Nanobody variants against the HflD homolog

The starting design is a 115-residue nanobody modelled against helices and adjoining loops of the high frequency lysogenization protein HflD homolog. All structures and effects described here are computed predictions, plausible but not confirmed by measurement.

Target sequence: MSDKFQDRTMAFAGICQAAYLVQKVARDGSCDEAALRESLSSILVTNPSQPLEVFNNTHLAIRDGYRALVEQLGADGSQKNAELTRYVVSLIALERKLAKRKDILNMLGERISQIGRQQQHFDLLDEQILANMASIYSDLISPIGPRIQVAGTPLFLQQPLVQHKVRALLLAGIRACVLWRQLGGSRTQIIFARKKMVELAKRY

Starting nanobody: EVQLVESGGGLVQAGESLRLSCAASGSVIGLYVAGWYRQPPGKQREGVAAINPKDQTAYAESVKGRFAISKANAKNTVYLQMNSLRPEDTAVYYCKVSRGLEEYWGQGTQVTVSS

In silico complex, binder last:
Amino acid sequence: MSDKFQDRTMAFAGICQAAYLVQKVARDGSCDEAALRESLSSILVTNPSQPLEVFNNTHLAIRDGYRALVEQLGADGSQKNAELTRYVVSLIALERKLAKRKDILNMLGERISQIGRQQQHFDLLDEQILANMASIYSDLISPIGPRIQVAGTPLFLQQPLVQHKVRALLLAGIRACVLWRQLGGSRTQIIFARKKMVELAKRY
Amino acid sequence: EVQLVESGGGLVQAGESLRLSCAASGSVIGLYVAGWYRQPPGKQREGVAAINPKDQTAYAESVKGRFAISKANAKNTVYLQMNSLRPEDTAVYYCKVSRGLEEYWGQGTQVTVSS
């Protein structure tokens, strides 16, 4: 019981972290670099031996995600940050469409594998690595469904590096949604278990 | 709760320079994104320049190379140096600071550039 529920809550916190970092980058032009690295590295973990391996085998990797989860699911929290809620809901909806597209999932696996090889020679946050992650999202994910509209400071959003970080983080959000669905996550479960998820997330 | 006061506006001839200042009542400039916005006559407010806590800057295409945003964290002030002014730069200029969904605006200062 606690294993499965804890893992589902962790995966949902991963979705919340990606959405939160999208909001920070889009509005502020930057975000916490350690959190960015942890969310983006999760994209490269394709065959984890356990669910937490997606997030570097530590709940600290998604600490901002747990805080965002508590904010989103707590009393009146979704009204205070409706933008974050919209990103989370949109990512979940888009991943449900992706789950039905085996052709796209195969191409995604190939493209992610190539980035994994590049990382052996380049830092994860290298501009070319970010651009490649962004292109995966733009080429394979964004066309599947309604485009996720990212709000923020237009002056920063016009910059290619900011655009790449936003799209790479959206891809990380999709990765977390895949994990969450594989662990049995669903909208009904969120509604039914909201308080229990919040109490668990507060431990981190 | 943060108050922003712009100064430095006025009437100038095309080609001249102005420097706008925005003084904040709290210690926010080092922790917030600071920016300048302008509202030309009969038009909607538009972004001019922004600077974040990491000193990364961004500019509207129409002002690149002519305007420079800067800040003095110790003075809790953000500046906009406006060079080579044009009549189309005529607008009310507003200072804004923000962090996440929290934002504060100044009352604005008029800049008028005559041909």

Numbering runs sequentially along each chain, without an antibody scheme. In the binder's CDR2, A50, N52 and A58 gather around target F156, and A58 also meets L155. Binder N52 and K54 hydrogen bond to the target backbone at D28 and C31, respectively, and the backbone of T57 bonds to target Q159. In CDR1, V33 rests against target D28, while L101 in CDR3 lies against target R27 and N81.

The A58G/L101N variant of the binder is predicted to engage the target more strongly than the starting design. Without its methyl group, position 58 only grazes target L155 and F156, but binder A50 now reaches L155 and V33 reaches F156, as N52 loses its F156 contact. N101 trades the leucine's packing for a hydrogen bond to the target K80 backbone, and the binder's G100 backbone gains one to R27. The loops may be settling more favorably, through either replacement or both. This becomes the working design.

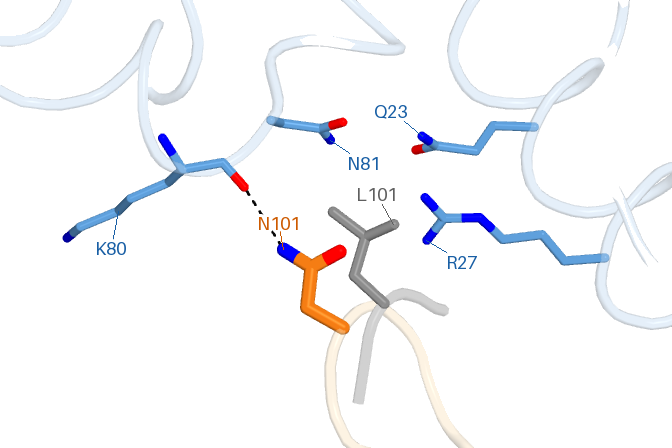
L101N beside target Q23, R27, K80 and N81, with the old side chain gray, the new one orange and target residues blue. These views use one predicted model apiece and draw its polar contacts as dashes; the text goes by what most predictions agree on, which may be fewer bonds.

Think of Q56K/Y59W as a predicted downgrade to binding. Where Q56 only brushes the target, K56 lies against G29 and F156 and hydrogen bonds to Q159. W59 keeps the tyrosine's backbone bond to target Q158. These contacts do not explain the decline, and neither replacement is kept.

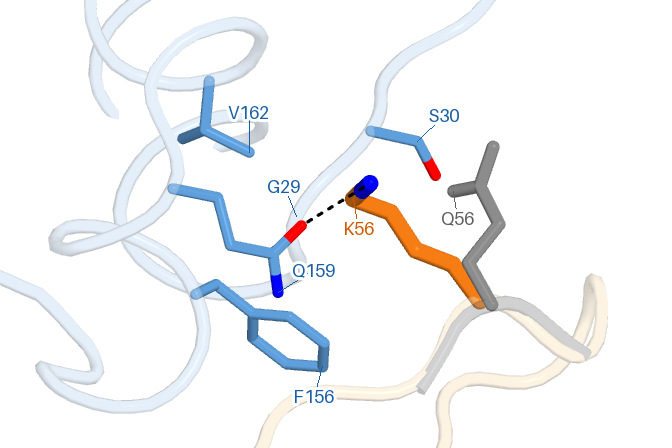
Q56K with target G29, S30, F156 and Q159.

The V28I/Q56L/G100L variant's predicted affinity rises above that of the working design. L56 turns a glancing contact into packing against target G29 and F156. L100 exchanges the glycine's backbone bond to target R27 for contact with Y20 and Q23, while binder N101 loses its bond to K80. Binder position 28 makes no lasting contact before or after. Burying more nonpolar surface may outweigh the lost hydrogen bonds, though no replacement is isolated. All three enter the working design.

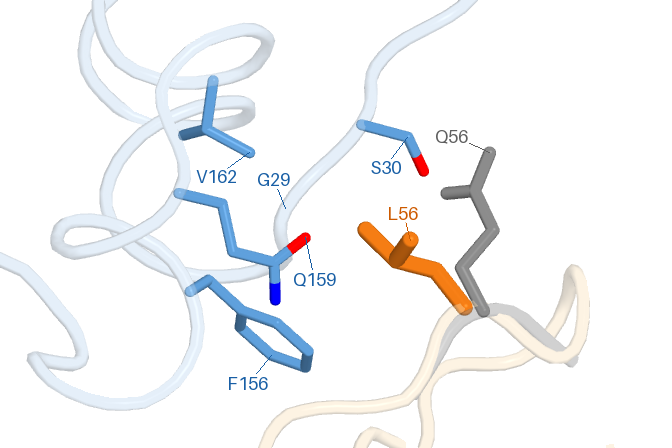
Q56L with target G29, S30, F156 and Q159.

Predicted affinity class for T57V/G58F/L100Q: severely compromised. The model finds no reliable placement, so there are no new contacts to read. A phenylalanine at 58 may crowd target L155 and F156, which the glycine already skims, and glutamine puts a polar group where L100 meets target Y20 and Q23. The working design stands.

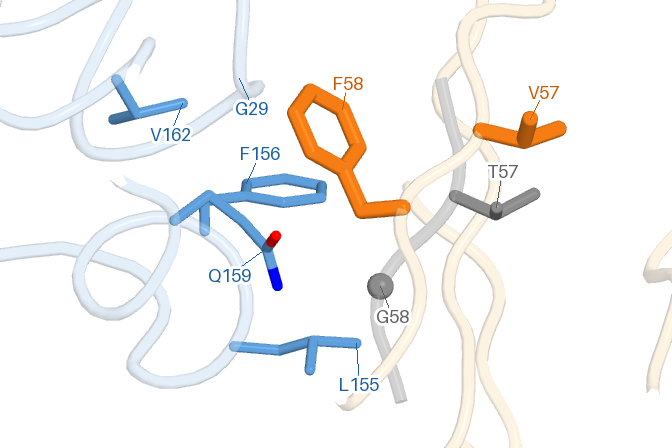
G58F and T57V with target L155, F156 and Q159.

For N52F/T57S, the computed verdict is a greatly impaired binder, with no dependable pose. In the working design, N52 hydrogen bonds to target S30 and the D28 backbone, which a phenylalanine side chain cannot do. That seems the likelier cause, since serine could in principle keep the backbone bond from 57 to target Q159.

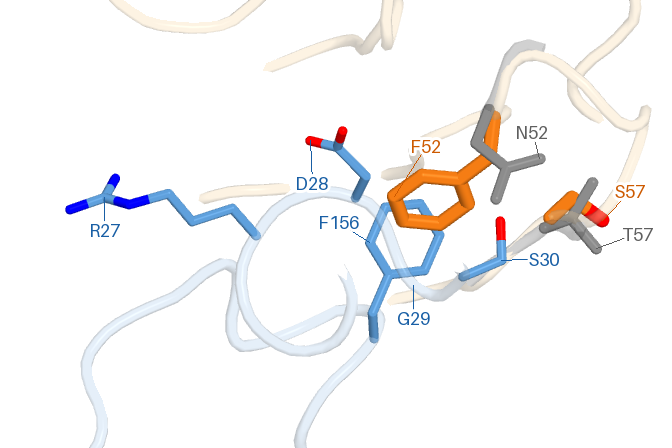
N52F and T57S laid onto the earlier design's pose, near target D28, G29, S30 and F156.

The N52R/L100F variant is expected to engage the target far less strongly than the working design, and its placement is uncertain. Arginine can donate hydrogen bonds but is probably too long to reproduce those of N52 with target D28 and S30. The bulkier ring at 100 may also fit poorly beside target Y20 and Q23.

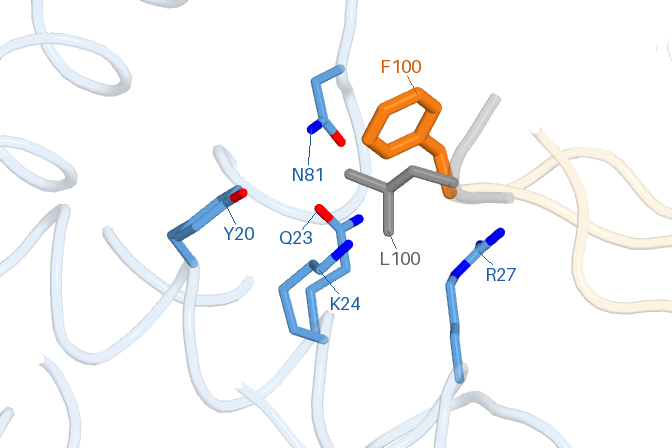
L100F with target Y20, Q23, K24 and R27.

Think of V33G/I51T/T57A as a major downgrade to modelled binding. No trustworthy pose emerges. Glycine removes the side chain with which V33 spans target D28 and F156, a plausible cost. Binder I51 has only slight contact with F156, and T57 bonds through its backbone, so any harm from those replacements may come through loop shape.

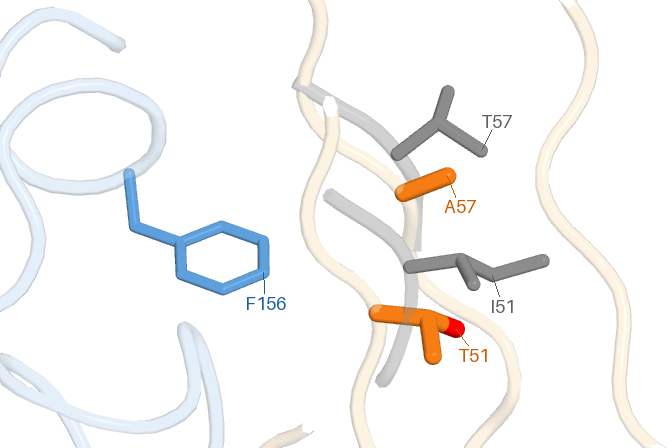
T57A and I51T with target F156.

The N52I/G58S/L100H variant's computed affinity sinks far below that of the working design, and the model cannot place it reliably. Isoleucine lacks the amide that bonds to target D28 and S30, serine adds a side chain close to target L155 and F156, and histidine makes position 100 more polar. Any of these could contribute.

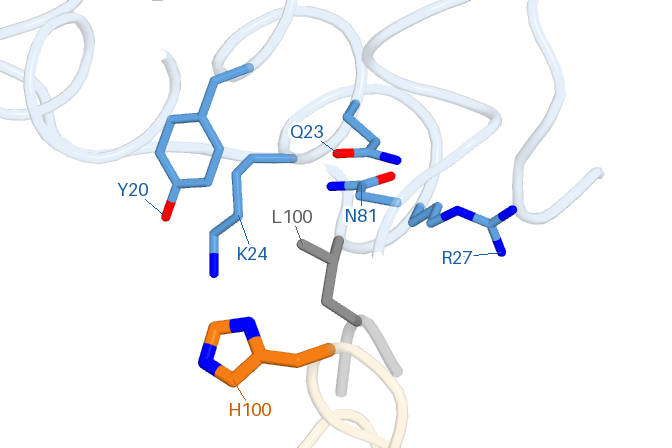
L100H laid onto the earlier design's pose, near target Y20, Q23, K24 and R27.

Predicted affinity class for V33K/L100Y: severely compromised. K33 keeps the valine's contact with target F156 and adds a salt bridge to D28 and hydrogen bonds to T153 and the R27 backbone. Y100 gives up the leucine's packing on target Y20 and Q23, bonding instead to E71 and, through its backbone, R27. The contacts alone do not explain so large a drop, though stripping water from these polar groups may cost more than their bonds return.

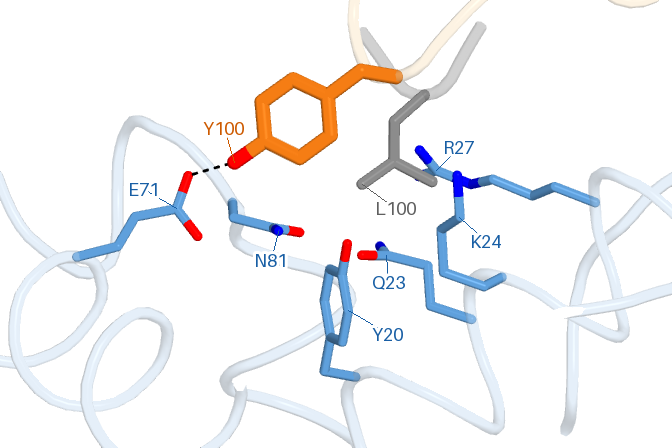
L100Y with target Y20, Q23, R27 and E71.

For A50G/K54L, the predicted verdict is a much poorer binder, lacking a reliable pose. Glycine removes the methyl group that A50 sets against target L155 and F156. Leucine removes the charged amine from position 54, probably along with its bond to the target C31 backbone. The two effects cannot be separated.

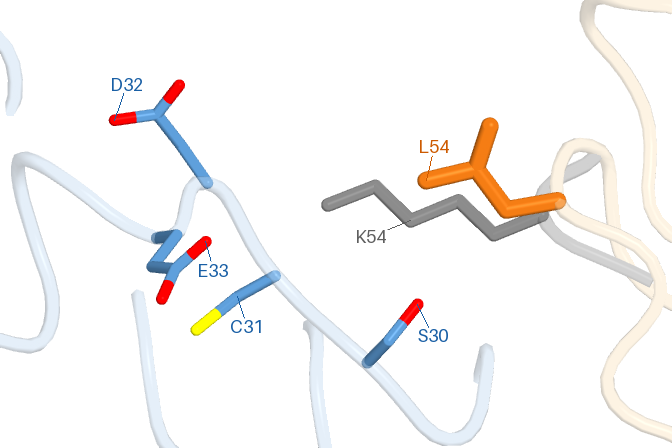
K54L laid onto the earlier design's pose, near target S30, C31, D32 and E33.

In the model, T57P/L100V engages the target far less strongly than the working design. P57 retains the backbone bond to target Q159, and the shorter V100 still meets target Q23 but no longer Y20. That modest change hardly accounts for the size of the loss; proline may also strain CDR2.

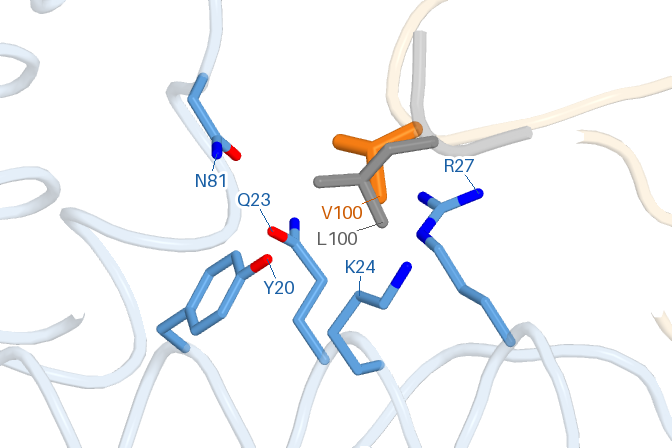
L100V with target Y20, Q23, K24 and R27.

Think of N52Y/G58S/L100T as a steep downgrade to predicted binding. The nanobody adopts a different pose. Y52 lies against target A34, R37 and E38 and bonds to E38, S58 meets target L60, and T100 bonds to target S41 and touches L44. These new contacts more likely reflect a spoiled fit at the original site than a useful alternative.

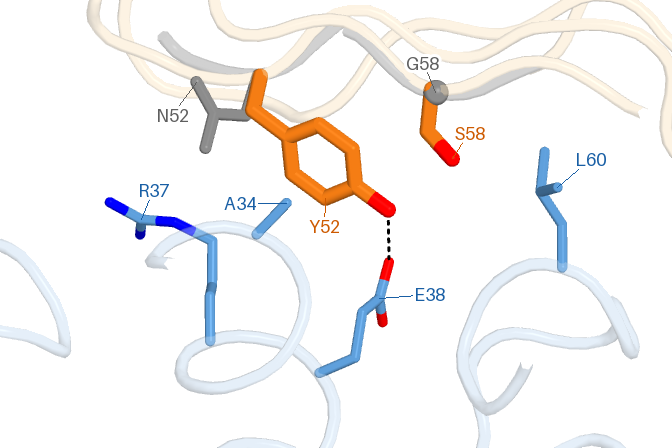
N52Y and G58S with target A34, R37, E38 and L60, the old binder laid onto the new pose.

The N52L/N101K variant's expected affinity falls far below that of the working design, with no settled placement. Leucine is close to asparagine in size but cannot make its bonds to target D28 and S30, suggesting that polarity matters at 52. N101 only grazes target E71 and K80, although a new positive charge there could also contribute.

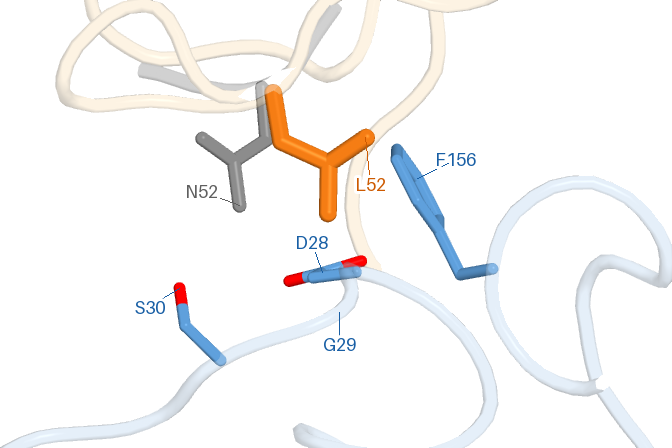
N52L laid onto the earlier design's pose, near target D28, G29, S30 and F156.

Computed affinity class for N52Y/L56P: heavily compromised. The pose is again unresolved. Tyrosine puts a large ring in place of the compact amide at 52, while proline restricts the loop and removes the leucine that covers target G29 and F156. The working design is unchanged.

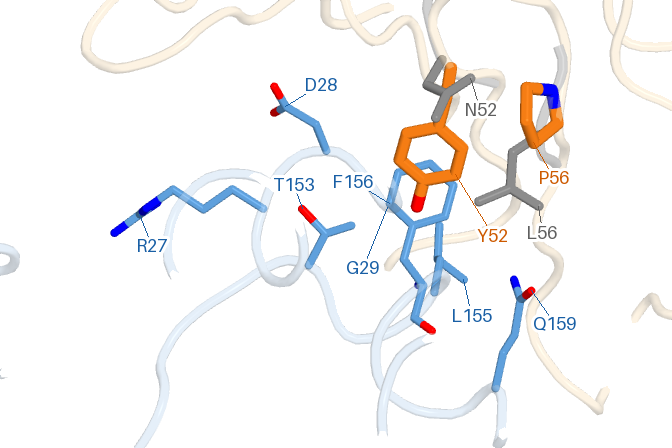
N52Y and L56P laid onto the earlier design's pose, near target D28, G29, L155 and F156.

For A50E/L56F/G58W, the modelled verdict is a greatly impaired binder with no credible placement. All three replacements add bulk around target F156, and glutamate also brings a charge to the nonpolar L155 and F156 patch. Crowding and charge burial are both reasonable suspects.

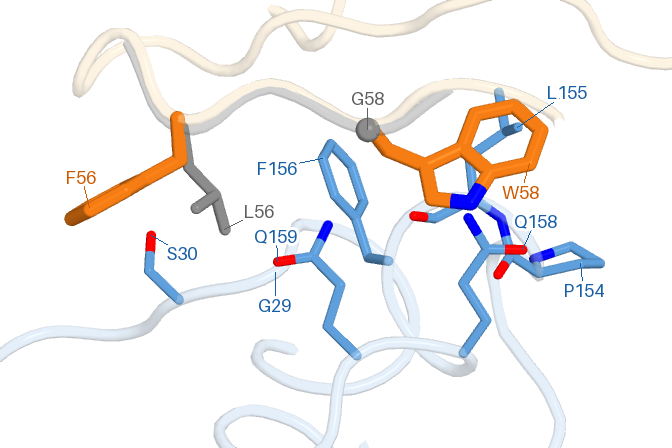
G58W and L56F laid onto the earlier design's pose, near target G29, L155, F156 and Q159.

The L31R/Y32K variant is predicted to engage the target more strongly than the working design. Neither CDR1 position holds a consistent target contact before or after. Elsewhere, the backbone of binder L100 gains a hydrogen bond to target D28, and binder R99 comes near target K24, a normally unfavorable pairing of like charges. The benefit may be indirect, perhaps through a shift in CDR3. Both replacements are kept.

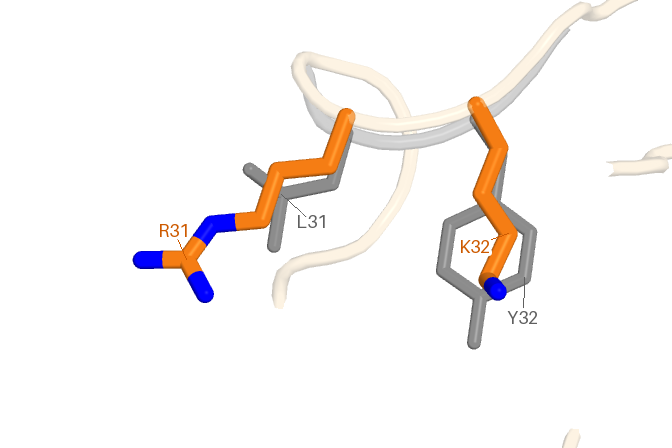
L31R and Y32K, with no target residue close enough to be drawn.

The best design overall carries V28I/L31R/Y32K/Q56L/A58G/G100L/L101N. Its predicted binding is far better than that of the start, and its interface is modelled with confidence.

Final nanobody: EVQLVESGGGLVQAGESLRLSCAASGSIIGRKVAGWYRQPPGKQREGVAAINPKDLTGYAESVKGRFAISKANAKNTVYLQMNSLRPEDTAVYYCKVSRLNEEYWGQGTQVTVSS

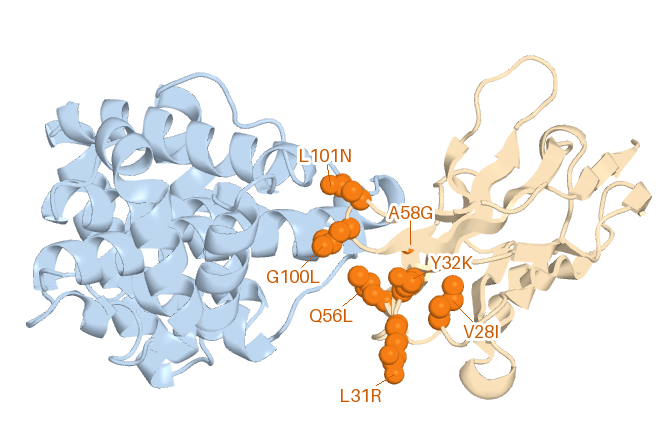
The whole final complex, with the target pale blue, the binder pale orange and side chains that differ from the start as orange spheres.

The predictions favor a binder that surrounds target F156 and its neighbor L155 with modest nonpolar side chains: valine at 33, alanine at 50 and leucine at 56, with glycine leaving room at 58. They favor hydrogen bonds to the target's D28 to C31 stretch from asparagine at 52 and lysine at 54, along with backbone bonds from binder 57 and 59 to target Q159 and Q158. In CDR3, the preferred arrangement sets L100 against target Q23 and K24 and N101 against R27. Basic residues at binder 31 and 32 help as a pair, without steady contact.

The predictions argue against replacing N52, adding bulk at 58, placing glycine or a charge at 33 or 50, and putting proline in CDR2. Every variant that replaces T57 or L100 also fares much worse. Each caution rests on combined replacements, so blame for any single one is an inference. Extra polar contacts alone are no assurance of better predicted binding to this target.